Nanobody substitutions against a UPF0235 protein

The target was UPF0235 protein DRP63_05390 from a Planctomycetota bacterium, possibly a single domain of it. Its site joined the N-terminal strand to the C-terminal helix.

Target sequence: MVEIERTSDGAAIVPLLVRAGSRKTRVVGEKNGRLLVEVREKAEGERANNALIRLLAKTFRLPEDGVRIVNGLHSKRKRVLIRLAPTSVAEMLTDLIGQRE

Starting nanobody: QVQLQESGGGLVQAGGSLRLSCAASGTSVSRLTTGWYRQAPGKERELVAGIYPDGSTKYADSVKSRFTISRDNAKNTVYLQMNSLKPEDTAVYYCAAIRDTGIIRIYWGQGTQVTVSS

Folding the sequences together gives this model.
Amino acid sequence: MVEIERTSDGAAIVPLLVRAGSRKTRVVGEKNGRLLVEVREKAEGERANNALIRLLAKTFRLPEDGVRIVNGLHSKRKRVLIRLAPTSVAEMLTDLIGQRE
Amino acid sequence: QVQLQESGGGLVQAGGSLRLSCAASGTSVSRLTTGWYRQAPGKERELVAGIYPDGSTKYADSVKSRFTISRDNAKNTVYLQMNSLKPEDTAVYYCAAIRDTGIIRIYWGQGTQVTVSS
Repeated sequence: MVEIERTSDGAAIVPLLVRAGSRKTRVVGEKNGRLLVEVREKAEGERANNALIRLLAKTFRLPEDGVRIVNGLHSKRKRVLIRLAPTSVAEMLTDLIGQRE
Repeated sequence: QVQLQESGGGLVQAGGSLRLSCAASGTSVSRLTTGWYRQAPGKERELVAGIYPDGSTKYADSVKSRFTISRDNAKNTVYLQMNSLKPEDTAVYYCAAIRDTGIIRIYWGQGTQVTVSS
């Protein structure tokens, strides 16, 4: 189960678990209350974080400045701001979460 | 703790009907955005039908006029009535719900198989 928080200005905060250095860059599903995301880039410098931002912006059909890591820049456990209504984010995630992989 | 349990799947001939049930516990279905999703082998999961807390509904184009989503608050259950079933409706059907209490939580059932034979 993924918990999505609201910001005071109406954006969504999504808790993530990020696997860097994976074979694919993709949204995988849910693990331990977090959105599980894989990126091909290694967890070195800003490359994995930039790949994560690009993936999420594409997934939610936003420009890259609509996605920001607000917590966990150097951790596999991150909190990411998505500049969409939290209910819209939840509906879009229901289409993504539940694929068996 | 919200739990969702699907039932009503099975094998049916083309042109037949089934009714799927999604029984909720731990909250009232009247407070949930509830959706039915399906996933056929080798395909991505797709929304079939949804019902919002205010009772408004939405449907995928492929099932419009054949499927009806409804809610029974007394039984705390959301239904998907599926009529005029076609072989391409064969899939695992999942119930999902979104609960909004200031924090948004997403819940899934385990799925129920629907198989439509020609």

All structures and outcomes here were computed, so the binding effects, however believable, are unmeasured predictions. Numbering runs sequentially along each chain and follows no antibody scheme.

At the start, the binder's CDR3 loop lay along target Met1 to Arg6 and against the helix, while its CDR2 residues Tyr52 and Lys58 met target Glu91. Framework residues Tyr37, Arg45 and Trp108 covered the helix from Thr94 to Gly98. Each round was compared with the parent, the best design up to then. Substituted residues always belong to the binder.

1. Thr34→Val in CDR1 was predicted to be harmless but no help, and the parent stayed. Neither side chain made steady contact with the target, although binder Ile106 stopped packing against target Thr94.

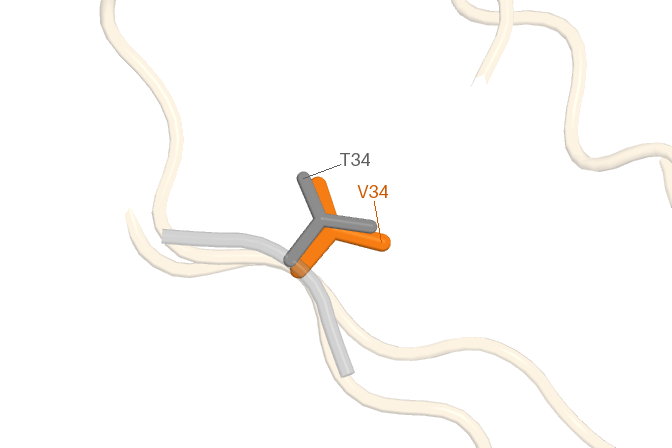
Thr34→Val, with no target residue near enough to draw; close-ups show old side chains in gray, new ones in orange and target residues in blue. Dashes in these pictures mark polar contacts in a single prediction; the text follows the consensus of the predictions, so the two can differ.

2. Ile104→Trp in CDR3 was predicted to impair binding and was dropped. The isoleucine had hydrogen-bonded backbone to backbone with target Ile4 while resting against Pro86 and Thr87. The variant could not be placed reliably, perhaps because an indole ring was too large for this junction of strand and helix.

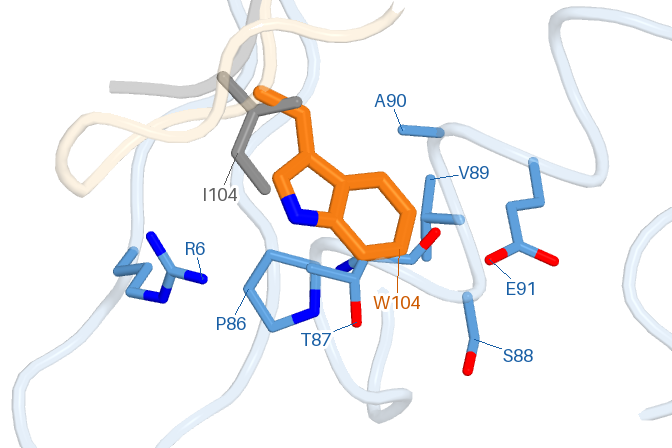
Ile104→Trp laid onto the parent's pose, near target Arg6 and Pro86 to Glu91.

3. Ile104→Gln ranked worse, leaving the parent in place. No dependable binding mode emerged. Glutamine could in principle keep the backbone bond to target Ile4, but its polar amide probably made a poor partner for the ring of Pro86.

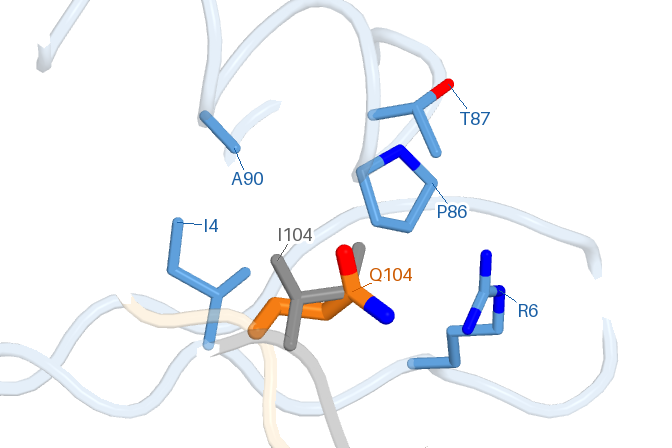
Ile104→Gln overlaid on the parent's pose, with target Ile4, Arg6, Pro86, Thr87 and Ala90.

4. Gly102→Ala, Ile103→Phe and Arg105→Leu together were predicted to destabilize the complex and were discarded. In the parent, Gly102 grazed target Arg6, Ile103 lay against Glu3, and Arg105 touched Met1 and formed a salt bridge with Glu3. Leucine could not supply that charge, but the variant's position was uncertain and no single substitution could be blamed.

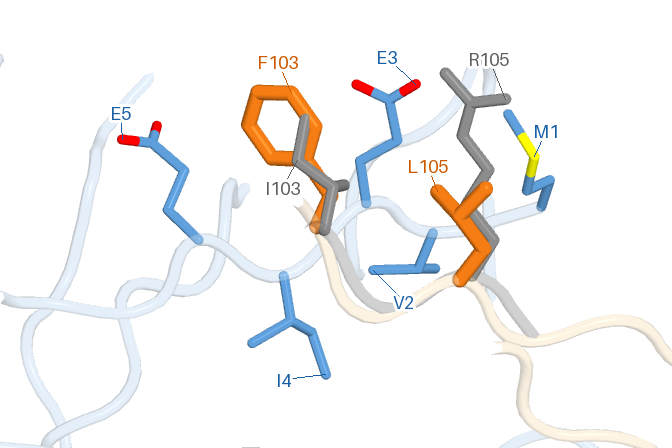
Arg105→Leu and Ile103→Phe beside target Met1 to Glu5.

5. Ile104→Arg was predicted to be harmful and was not kept. The model found no convincing arrangement for the complex. A long, charged side chain likely fitted badly where isoleucine had offered compact hydrocarbon to target Pro86 and Thr87.

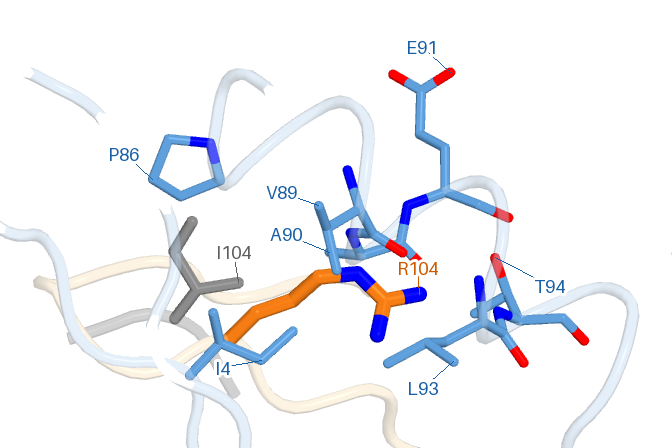
Arg from Ile104→Arg laid onto the parent's pose, among target Ile4, Pro86, Ala90 and Leu93.

6. Combining Tyr52→Lys, Gly102→Trp and Ile104→Asp ranked worse, so the parent stood. The changes removed the hydroxyl bonded to target Glu91, added bulk near Arg6 and put a carboxylate by Pro86. Any of these might have hurt, and no trustworthy structure was available to separate them.

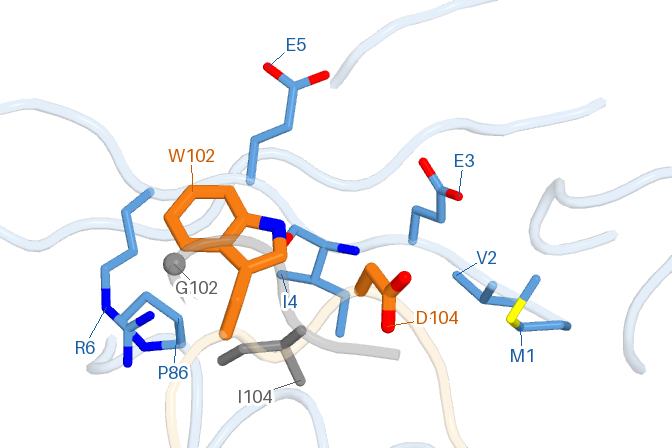
Ile104→Asp and Gly102→Trp overlaid on the parent's pose, near target Met1 to Arg6 and Pro86.

7. Arg99→Phe in CDR3 was predicted to improve binding greatly, and the variant became the parent. Neither residue steadily touched the target, yet the nanobody shifted. Binder Leu47 now packed against target Asp95 and Leu96, and binder Tyr37 moved its hydrogen bond to the backbone of Thr94. Binder Tyr52 and Lys58 let go of target Glu91, with the lysine bonding instead to the backbone of Asp95 and Ile97. These contacts did not explain the size of the gain; an indirect effect on CDR3 shape was one possibility.

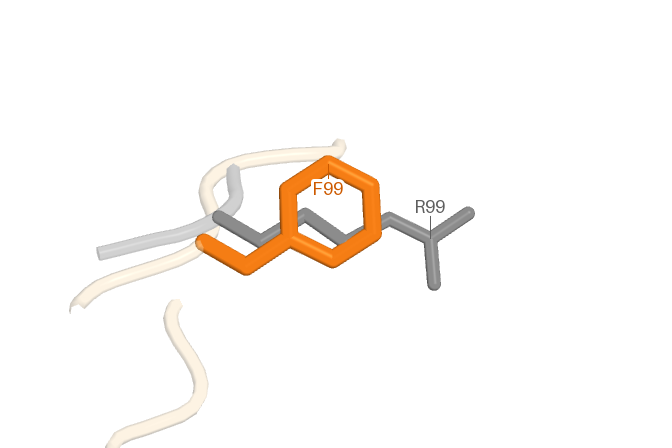
Arg99→Phe, with no target residue close enough to appear.

8. Lys58→Tyr, Ile104→Leu and Arg105→Lys ranked far worse and were rejected. No reliable complex was obtained. Tyrosine replaced the amine bonded to the backbone of target Asp95 and Ile97, leucine moved the side-chain branch point beside Pro86, and lysine kept the charge facing Glu3 with a shorter reach. Their separate costs remained unknown.

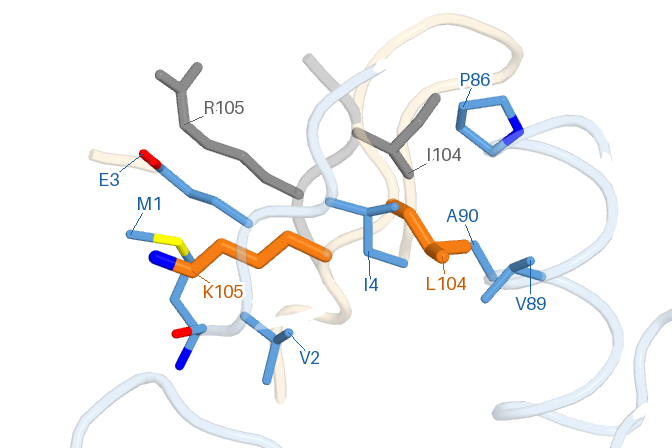
Ile104→Leu and Arg105→Lys laid onto the parent's pose, with target Met1 to Ile4, Pro86, Val89 and Ala90.

9. Ile104→Gln, now on the Phe99 parent, was predicted to be very harmful and was set aside. Isoleucine had kept its contacts with target Ile4, Pro86 and Thr87 through the shift, whereas the glutamine variant again had no well-defined placement. The mismatch therefore seemed to belong to the position itself.

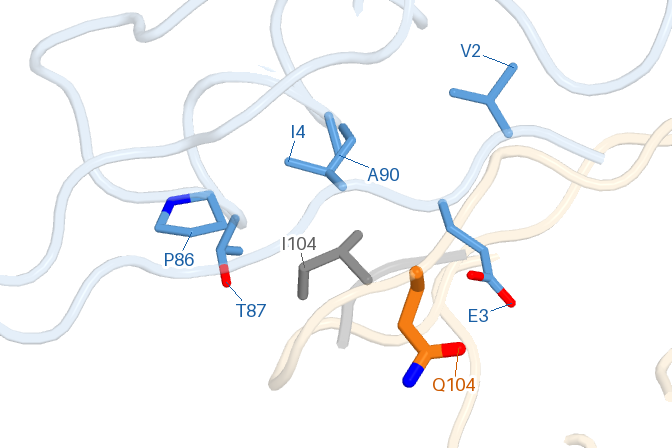
Ile104→Gln overlaid on the parent's pose, near target Val2 to Ile4, Pro86, Thr87 and Ala90.

10. Lys58→Tyr with Ile103→Arg and Arg105→Trp was predicted to destabilize the complex severely, and the parent was retained. Arg103 might have replaced the positive charge that position 105 had presented to target Glu3, but no credible binding mode resulted. As in round 8, the lysine's bonds to the target backbone were also at stake, so the cause stayed unresolved.

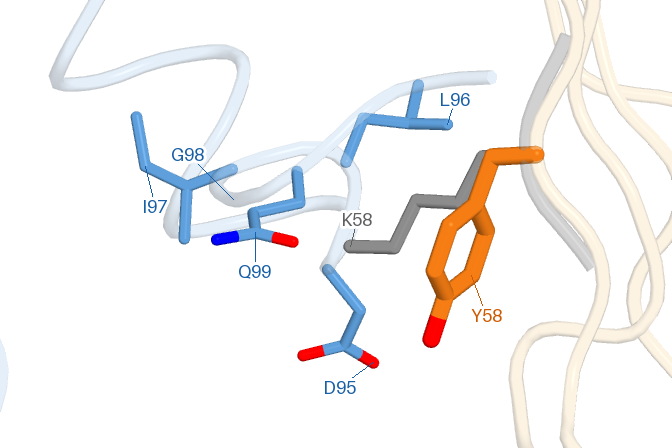
Lys58→Tyr laid onto the parent's pose, beside target Asp95 to Gln99.

11. Ile104→Val was predicted to be helpful and was carried forward. Valine preserved the backbone bond to target Ile4 and the packing on Pro86 and Thr87. The nanobody shifted again: its Tyr52 and Lys58 returned to target Glu91, its Tyr37 regained the original bond to Thr94, and its Leu47 left Asp95 and Leu96. Like isoleucine, valine is nonpolar and branched at the beta carbon, which suits an extended backbone, and being one carbon smaller may have let it settle more comfortably.

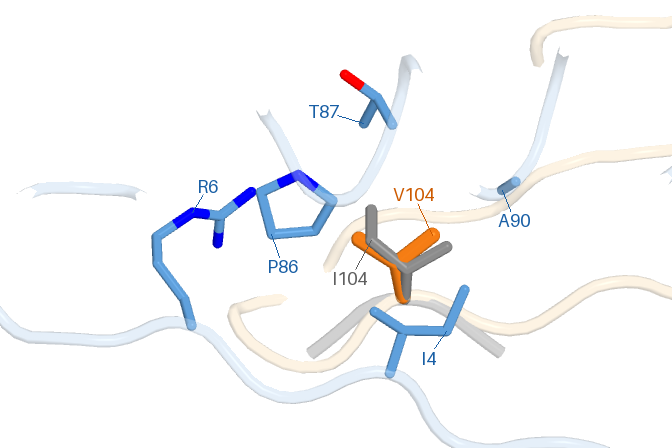
Ile104→Val with target Ile4, Arg6, Pro86, Thr87 and Ala90.

12. Ile103→Phe alone ranked far worse and was dropped. The ring kept the contact with target Glu3 and reached Glu5 too, but binder Gly102 lost a backbone hydrogen bond to target Arg6. The extra bulk may have displaced the loop while covering only more acidic surface.

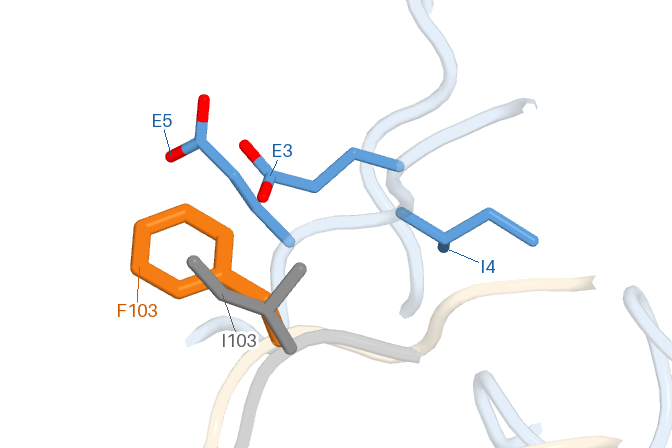
Ile103→Phe against target Glu3, Ile4 and Glu5.

13. Tyr52→Leu, Lys58→Arg and Tyr107→Phe were predicted to impair binding sharply, so the parent remained. Neither Leu52 nor Arg58 held target Glu91, even though arginine kept the positive charge. Phe107 still lay against target Met1, and binder Ile106 traded its packing on Thr94 for a backbone bond to Val2. Releasing Glu91 was a plausible cause, though round 7 had shown a different pose doing well without it.

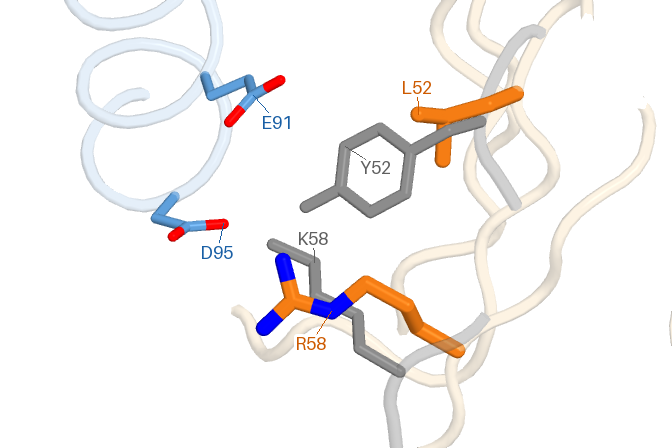
Lys58→Arg and Tyr52→Leu near target Glu91 and Asp95.

14. Thr34→Val, repeated on the current parent, ranked about the same and was not adopted. The position again lacked steady target contact, consistent with little effect from exchanging a hydroxyl for a methyl.

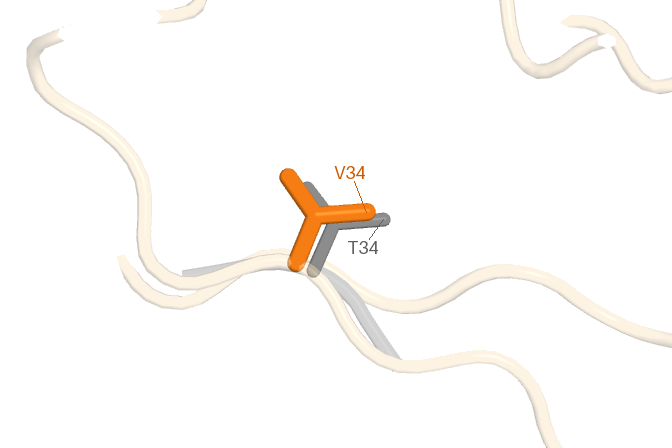
Thr34→Val, with no target residue within drawing range.

15. Ile103→Trp, Arg105→Tyr and Tyr107→Asn were predicted to be strongly harmful and were discarded. Trp103 spread across target Glu3, Ile4 and Glu5, Asn107 still met Met1, and binder Ile106 gained a backbone bond to Val2. Tyr105 kept the packing on Met1 and Glu3 but lost the salt bridge. Broader contact apparently did not compensate for the missing charge, the bulk at 103 or the smaller residue at 107.

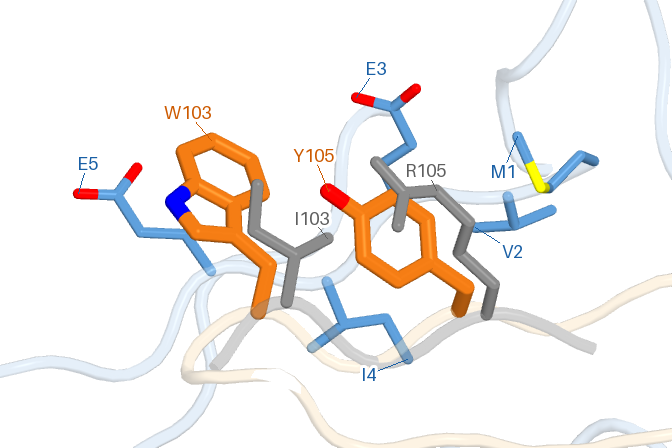
Arg105→Tyr and Ile103→Trp along target Met1 to Glu5.

16. Tyr107→Ile ranked worse, and the parent was kept. Tyrosine had packed against target Met1, which isoleucine only brushed. A broad aromatic face probably reached the flexible methionine better than this shorter, branched side chain.

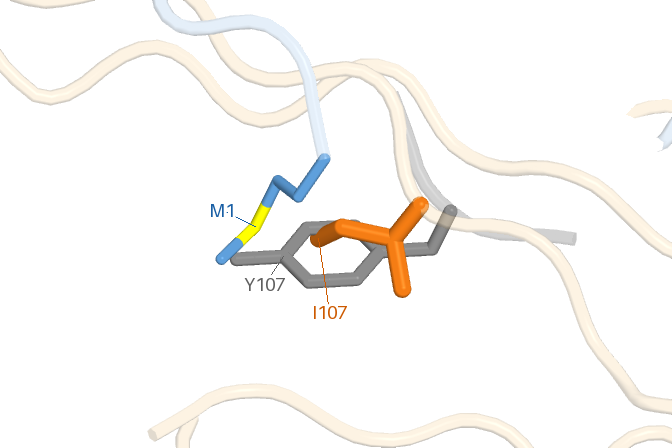
Tyr107→Ile beside target Met1.

17. Thr33→Ile, Thr34→Val and Ile106→Thr together were predicted to stabilize the complex and were adopted. Ile106 had packed against target Ala90, Leu93 and Thr94; threonine kept only Thr94 but added a hydrogen bond to it, while binder Tyr37 lost its own bond there. Ile33 came lightly against target Thr87, and Val34 again made no steady contact. The new hydroxyl pairing was a plausible contributor, but it was never tested alone.

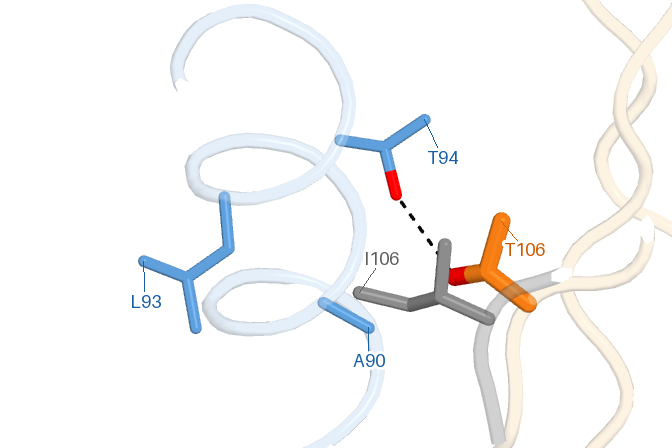
Ile106→Thr with target Ala90, Leu93 and Thr94.

The best design came from round 17 and carried Thr33→Ile, Thr34→Val, Arg99→Phe, Ile104→Val and Ile106→Thr. It ranked far better than the start, with a confidently predicted interface.

Final nanobody: QVQLQESGGGLVQAGGSLRLSCAASGTSVSRLIVGWYRQAPGKERELVAGIYPDGSTKYADSVKSRFTISRDNAKNTVYLQMNSLKPEDTAVYYCAAIFDTGIVRTYWGQGTQVTVSS

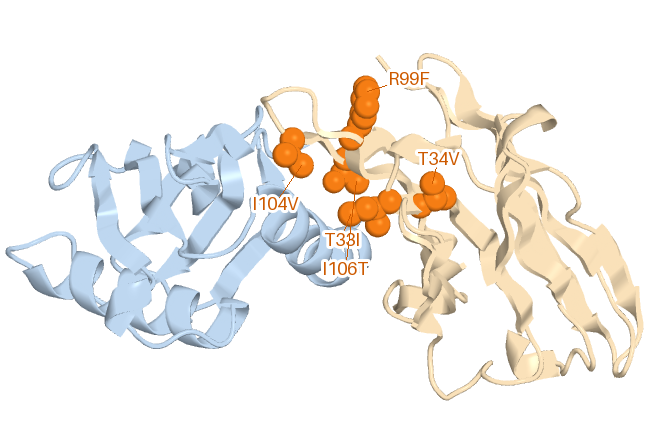
The final complex, with the target in pale blue, the binder in pale orange and side chains that differ from the start as orange spheres.

Against this target, the predictions favored a CDR3 paired with the N-terminal strand and wedged against the helix. Binder position 104 needed a small, nonpolar, beta-branched side chain, with valine best, for packing on target Pro86 and Thr87 while its backbone bonded to Ile4. Binder Ile103 and Arg105 suited target Glu3, and Tyr107 suited Met1. Phe99 brought the largest predicted gain without steady target contact.

Along the helix, the favored design offered polar partners: binder Tyr52 for target Glu91, Lys58 for Glu91 and Asp95, Tyr37 for Asp95, and Thr106 for Thr94. Binder Asp100, Ile98, Arg45 and Trp108 also held the target, at Arg6, Ala90, Gly98 and Thr94 respectively, but were never varied. The predictions argued against bulky or polar residues at 104, aromatic rings at 103 and isoleucine at 107. Replacing Tyr52, Lys58 or Arg105 was also disfavored, although that evidence came only from combined substitutions.